# Reshaping a nanobody against a bacterial immunity protein

The starting design is a 118-residue nanobody that sits against a mostly helical surface of its target, an immunity protein from Gammaproteobacteria.

Target sequence: MIDFKAMIEKERVYDVVSFFAGCTKGIGYPQLDNFFVRYRFNVVSNGELSKVFDEMLRDGVVNFGNKMLVIKGPNWKEPKFVTEKKYGIS

Starting nanobody: QVQLVESGGGLVQPGGSLRLSCAASGFTLSSYYMTWVRQAPGKGPEWIAVILLFTVLSRTDSTKGRFTISRDNAKNTLYLQMTSLKPEDTALYYCAKVNSGSSDIDYRGPGTQVTVSS

All structures and binding effects here are computed, not measured, and reflect how a structure prediction model judges the interface. Numbering runs sequentially along each chain, without an antibody scheme.

All three binding loops take part. In CDR1, Y33 meets target P30 and D33. CDR2 lays hydrophobic side chains across target Y29, V37, F41, F53 and F64, while CDR3 reaches target P30, Q31 and N34. Framework residue W47 rests on target K67 and M68. Each candidate makes swaps in the incumbent, the best design so far.

## 1. V50S and S100L

Binder V50 rests on target M68, and binder S100 on target N34. What happens if the first turns polar and the second hydrophobic?

Result: Predicted binding is weaker, and the incumbent stays. The candidate cannot be placed reliably. Serine may cover the methionine less well than valine, but neither swap is tested alone.

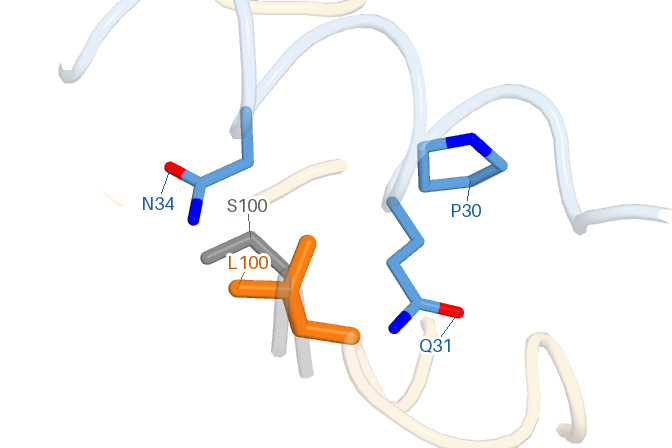
S100L near target P30, Q31 and N34, with the old side chain gray, the new one orange and target residues blue. Dashes in these pictures mark polar contacts in a single prediction; only those that persist from model to model count as bonds in the text.

## 2. L52G and L57T

Binder L52 touches target Y29 and D33, while binder L57 lies among target Y29, F53, F64 and M68. How does shrinking both leucines play out?

Result: The pair weakens predicted binding and is dropped. No trustworthy arrangement emerges, though threonine is plausibly too short and polar for that largely aromatic patch.

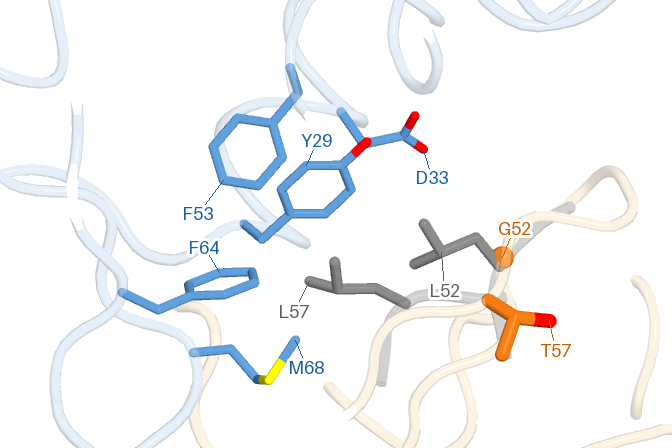
L57T and L52G with target Y29, D33, F53, F64 and M68.

## 3. S100V

Binder S100 sits against target N34. What does a small, branched, nonpolar side chain do here?

Result: Predicted binding is about the same, so serine stays. Valine keeps the contact, suggesting the hydroxyl is dispensable. New contacts appear elsewhere, including a salt bridge from binder D104 to target K67, without a net gain.

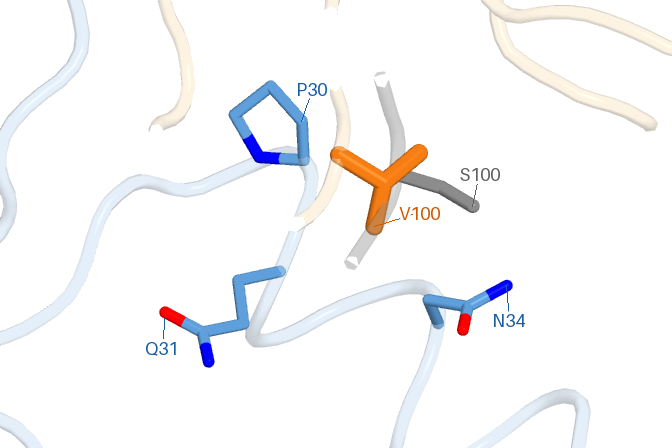
S100V beside target P30, Q31 and N34.

## 4. L52R and S103I

Binder L52 meets target Y29 and D33. Binder S103 touches target P30 and hydrogen-bonds to the backbone of target Q31. How do arginine and isoleucine compare?

Result: Predicted binding weakens, and neither swap is kept. The geometry is uncertain, but isoleucine has no hydroxyl to supply serine's hydrogen bond, and arginine may be hard to accommodate.

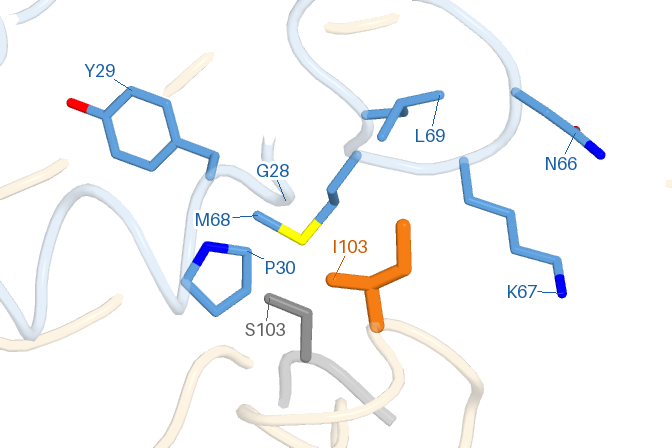
S103I with target G28 to P30 and N66 to L69.

## 5. L53A and G101E

Binder L53 leans on target V37, and the backbone of binder G101 hydrogen-bonds to target Q31. What follows from trimming one and giving the other an acidic side chain?

Result: Predicted binding is far weaker, and the incumbent holds. No dependable placement is found. Glycine permits backbone shapes that glutamate resists, so CDR3 may be distorted, although the shortened leucine could also contribute.

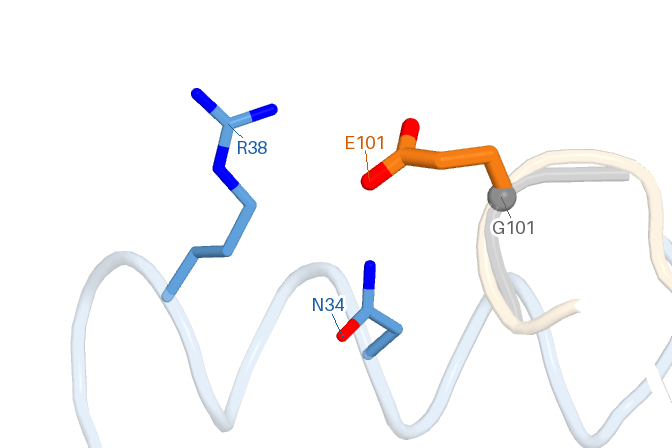
G101E laid onto the earlier design's pose, near target N34 and R38.

## 6. L52N and S58L

Binder L52 contacts target Y29 and D33, whereas binder S58 only grazes target M68. Does it matter where CDR2 carries its leucine and its polar group?

Result: This candidate is set aside with weaker predicted binding. Its position on the target is too uncertain for contacts to explain the loss.

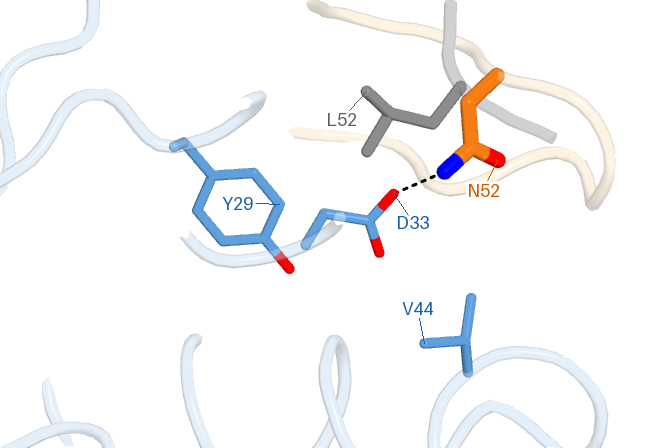
L52N near target Y29, D33 and V44.

## 7. S103D

Binder S103 lies against target P30 and bonds to the backbone of target Q31. What does a negative charge do here?

Result: Predicted binding is weaker, so serine remains. The complex is poorly defined. Aspartate normally cannot donate a side-chain hydrogen bond and is costly to shield from water, either of which may matter in serine's niche.

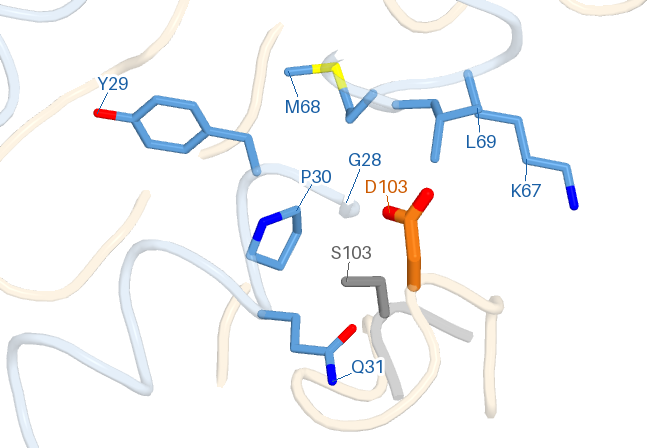
S103D with target G28 to Q31 and K67 to L69.

## 8. V56I and V98I

Binder V56 has no lasting target contact, and binder V98 touches target P30. What is one extra carbon at each position worth?

Result: Predicted binding is stronger, and this becomes the incumbent. Binder I98 still meets target P30, binder I56 remains unengaged, and binder L53 eases away from target V37. A fuller fit against the proline ring is plausible, but the swaps share the credit.

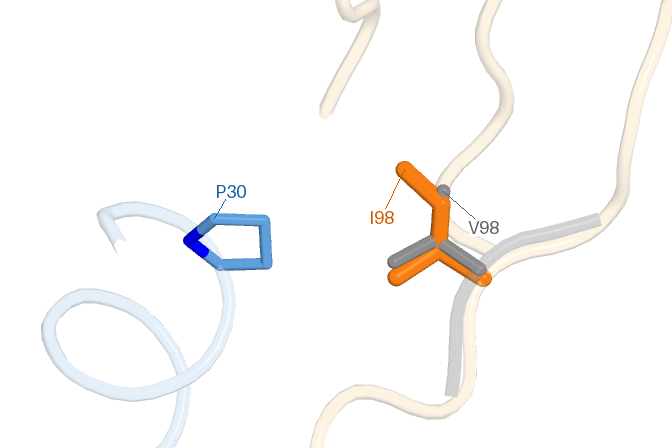
V98I beside target P30.

## 9. V50Q and L52I

Binder V50 covers target M68, and binder L52 meets target Y29 and D33. How does the interface take a longer polar side chain and a differently branched hydrophobic one?

Result: With weaker predicted binding and no reliable placement, the candidate is discarded. Both polar replacements for binder V50 accompany losses, hinting that the methionine prefers a nonpolar neighbor, though neither comes alone.

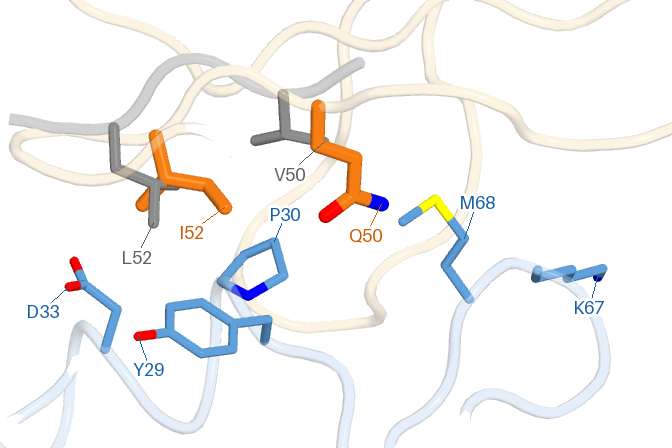
L52I and V50Q with target Y29, P30, D33, K67 and M68.

## 10. S103N

Binder S103 still touches target P30 and bonds to the backbone of target Q31. How does a neutral amide fare?

Result: Predicted binding weakens, and the incumbent stands. The arrangement is unresolved. Since asparagine is uncharged, size or hydrogen-bond geometry may be the difficulty in this version of the interface.

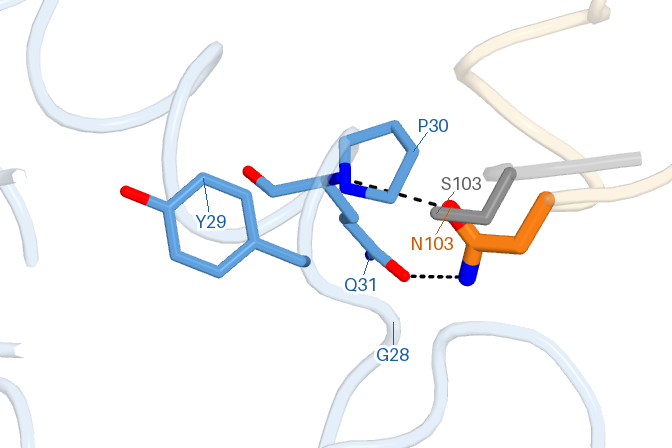
S103N near target G28, Y29, P30 and Q31.

## 11. Y33F and L53F

Binder Y33 rests on target P30 and D33, hydrogen-bonding to the latter. Binder L53 now just brushes target V37. What if both become phenylalanine?

Result: Predicted binding is much weaker, and both swaps are dropped. No clear docking emerges. Losing the tyrosine hydroxyl that can bond to target D33 is a likely cost, although added bulk at binder position 53 may also count.

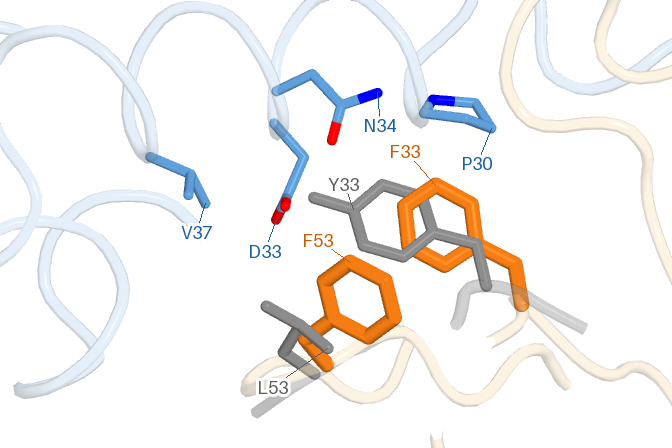
Y33F and L53F with target P30, D33, N34 and V37.

## 12. L57Y, S100V and S103N

Binder L57 touches target Y29, F64 and M68. Binder S100 now hydrogen-bonds to target N34, and binder S103 to the backbone of target Q31. What happens when tyrosine joins two swaps already seen singly?

Result: Predicted binding strengthens, and all three enter the incumbent. The nanobody shifts. Its Y57 keeps leucine's partners, adds target F53 and hydrogen-bonds to target D54. Its V100 meets target P30, Q31 and N34, while its N103 touches target G28 and bonds to the backbone of target K67.

Binder Y33 also gains a bond to the backbone of target N34, binder F54 trades target V44 and S45 for V37, and binder G101 loses its bond to target Q31. Tyrosine seems suited to an aromatic patch with an acidic rim, and the shift may give asparagine a place it previously lacked. No single swap can claim the gain.

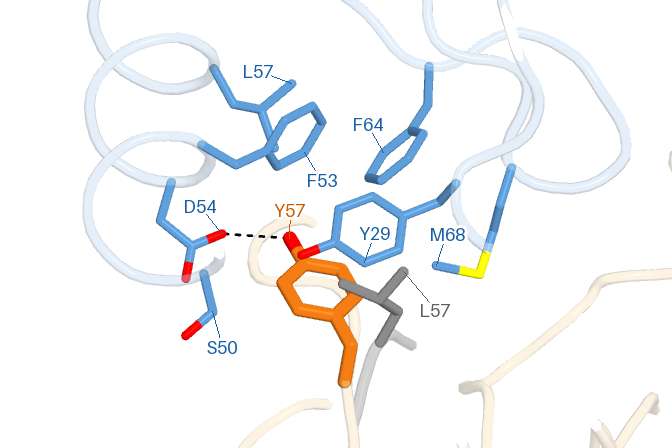
L57Y among target Y29, S50, F53, D54, L57, F64 and M68.

## 13. L52N

Binder L52 now rests only on target D33. What does asparagine do on its own in this setting?

Result: Stronger predicted binding makes this the incumbent. Binder N52 hardly reaches target D33, but binder T55 now contacts that aspartate and hydrogen-bonds to it. Removing leucine may open the carboxylate to a polar partner. Candidate 6 differs in both its starting pose and its companion swap.

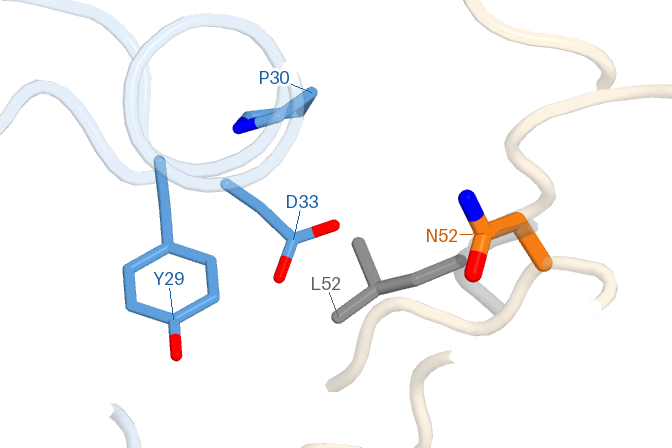
L52N beside target Y29, P30 and D33.

## 14. N52S, L53E and I105F

Binder N52 skims target D33, while binder L53 and I105 have no persistent target partners. What comes of changing these peripheral positions together?

Result: Predicted binding is essentially unchanged, and the incumbent stays. Binder S52 skims target D33, binder E53 stays free, and binder F105 grazes target M68. Binder W47 and I98 gain contacts, but binder Y57 loses target M68 and binder N103 loses its bond to target K67. These changes may offset one another.

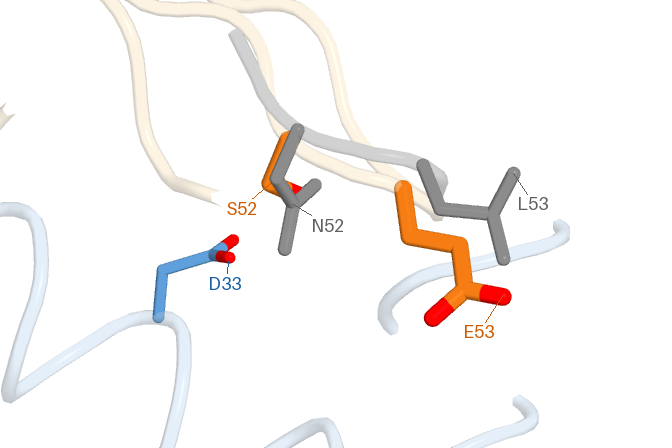
N52S and L53E near target D33.

## 15. Y57L, I98V and V100S

Binder Y57 spans the aromatic patch and bonds to target D54. Binder I98 touches target P30, and binder V100 meets target P30, Q31 and N34. How do the original residues perform in their new surroundings?

Result: Predicted binding is far weaker, so none is restored. Binder L57 retains only target Y29 and F53, and binder V98 scarcely reaches target P30. Binder S100 touches that proline and makes a backbone bond with target Q31. New hydrogen bonds from binder R59 to the target backbone apparently cannot repay the lost packing and tyrosine bond.

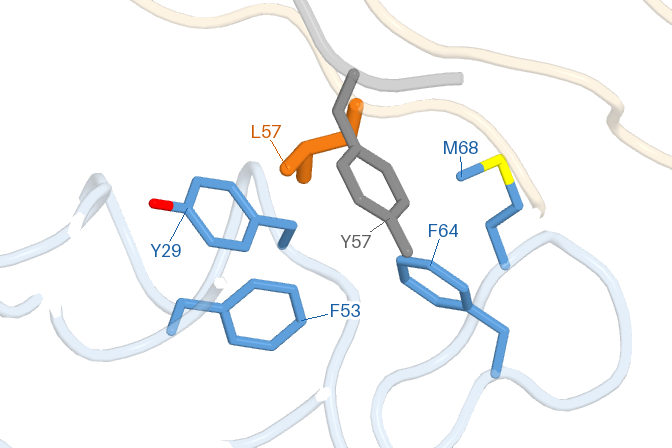
Y57L, with the old binder laid onto the new pose, beside target Y29, F53, F64 and M68.

## 16. S58D and S102T

Neither S58 nor S102 of the binder holds a consistent target contact. Will an added charge and an added methyl group register?

Result: Predicted binding is weaker, and both serines stay. Neither new side chain engages the target, yet binder T60 loses a hydrogen bond to target D54. Repulsion between the aspartates or altered loop shape might be responsible.

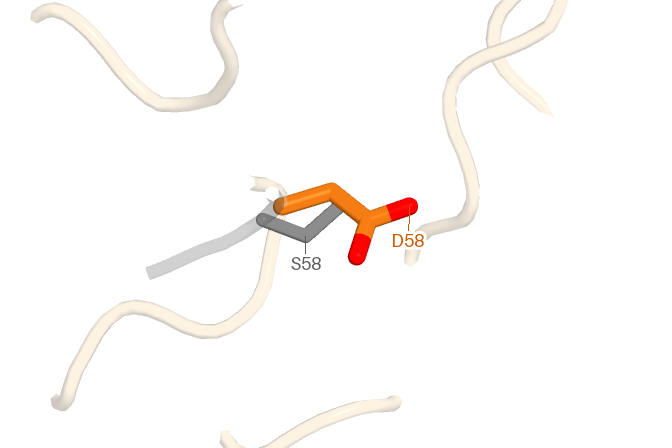
S58D, with no target residue close enough to be drawn.

## 17. N52S and L53E

Binder N52 lightly touches target D33, and binder L53 has no regular partner. What do these swaps do without I105F?

Result: Predicted binding is stronger, giving a new incumbent. Contacts are essentially unchanged and do not explain the gain. Comparison with candidate 14 suggests that I105F cancels the pair's benefit, perhaps by rearranging contacts around target M68.

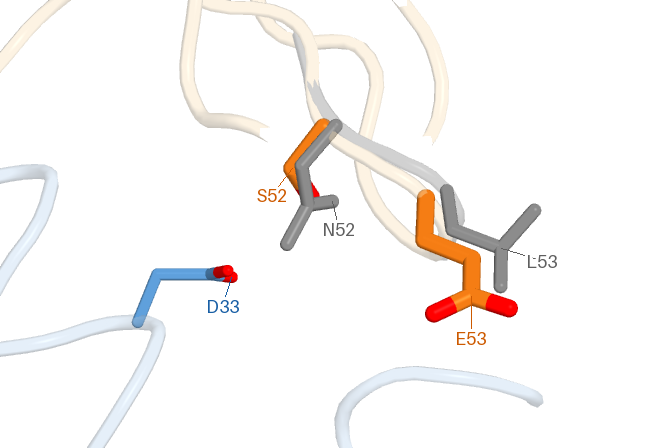
N52S and L53E shown with target D33.

## 18. Y57M and N103R

Binder Y57 covers target Y29, S50, F53, F64 and M68 and bonds to target D54. Binder N103 meets target G28 and the backbone of target K67. What do two long, flexible side chains offer?

Result: Predicted binding is much weaker, and the incumbent remains. Binder M57 keeps only target Y29, S50 and F53. Binder R103 reaches target L69 and bonds to the backbone of target N66 and K67, but binder Y33 loses target N34 and binder I98 loses target P30. The extra reach probably cannot offset these losses, though the swaps are not separated.

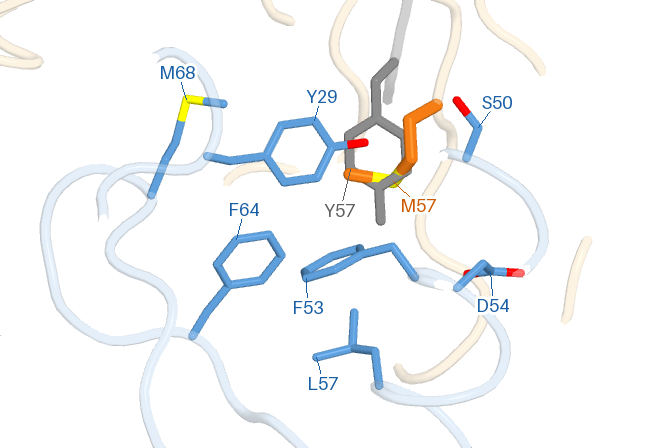
Y57M among target Y29, S50, F53, D54, L57, F64 and M68.

## What this target wants

Candidate 17 is the best overall, with a confidently modelled interface and far stronger predicted binding than the start. It carries L52S, L53E, V56I, L57Y, V98I, S100V and S103N.

Final nanobody: QVQLVESGGGLVQPGGSLRLSCAASGFTLSSYYMTWVRQAPGKGPEWIAVISEFTIYSRTDSTKGRFTISRDNAKNTLYLQMTSLKPEDTALYYCAKINVGSNDIDYRGPGTQVTVSS

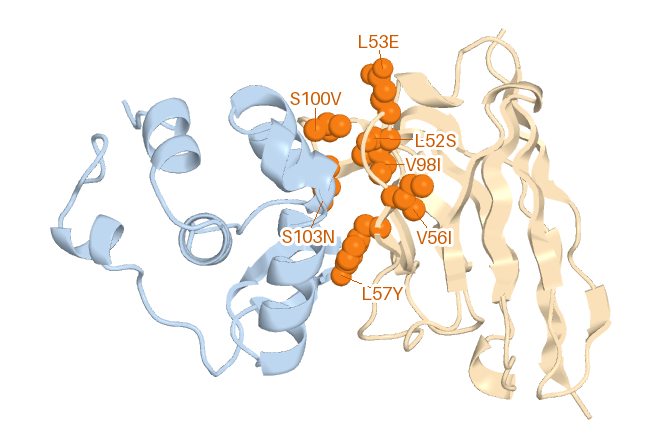
The whole final complex, with the target pale blue, the binder pale orange and side chains that differ from the start as orange spheres.

The predictions favor two binder tyrosines that combine ring packing with a hydrogen bond to an aspartate: Y33 at target P30 and D33, and Y57 across the aromatic patch beside target D54. Around them, they favor hydrophobic cover, with binder W47 and V50 on target M68, binder F54 on target V37 and F41, and binder I98 and V100 on target P30.

Polar contacts complete the interface. Binder T55 and T60 bond to target D33 and D54, respectively, and binder D104 forms a salt bridge with target K67. In the shifted pose, the predictions favor a small polar residue at binder position 52. Binder position 103 appears to want a compact, neutral hydrogen-bonding group: serine originally, and asparagine when accompanied by L57Y and S100V.

The predictions disfavor S103D in the starting pose and I105F alongside N52S and L53E. With less certainty, because the swaps come in groups, they also argue against replacing either tyrosine, making binder V50 polar, or putting acidic side chains at binder positions 58 and 101.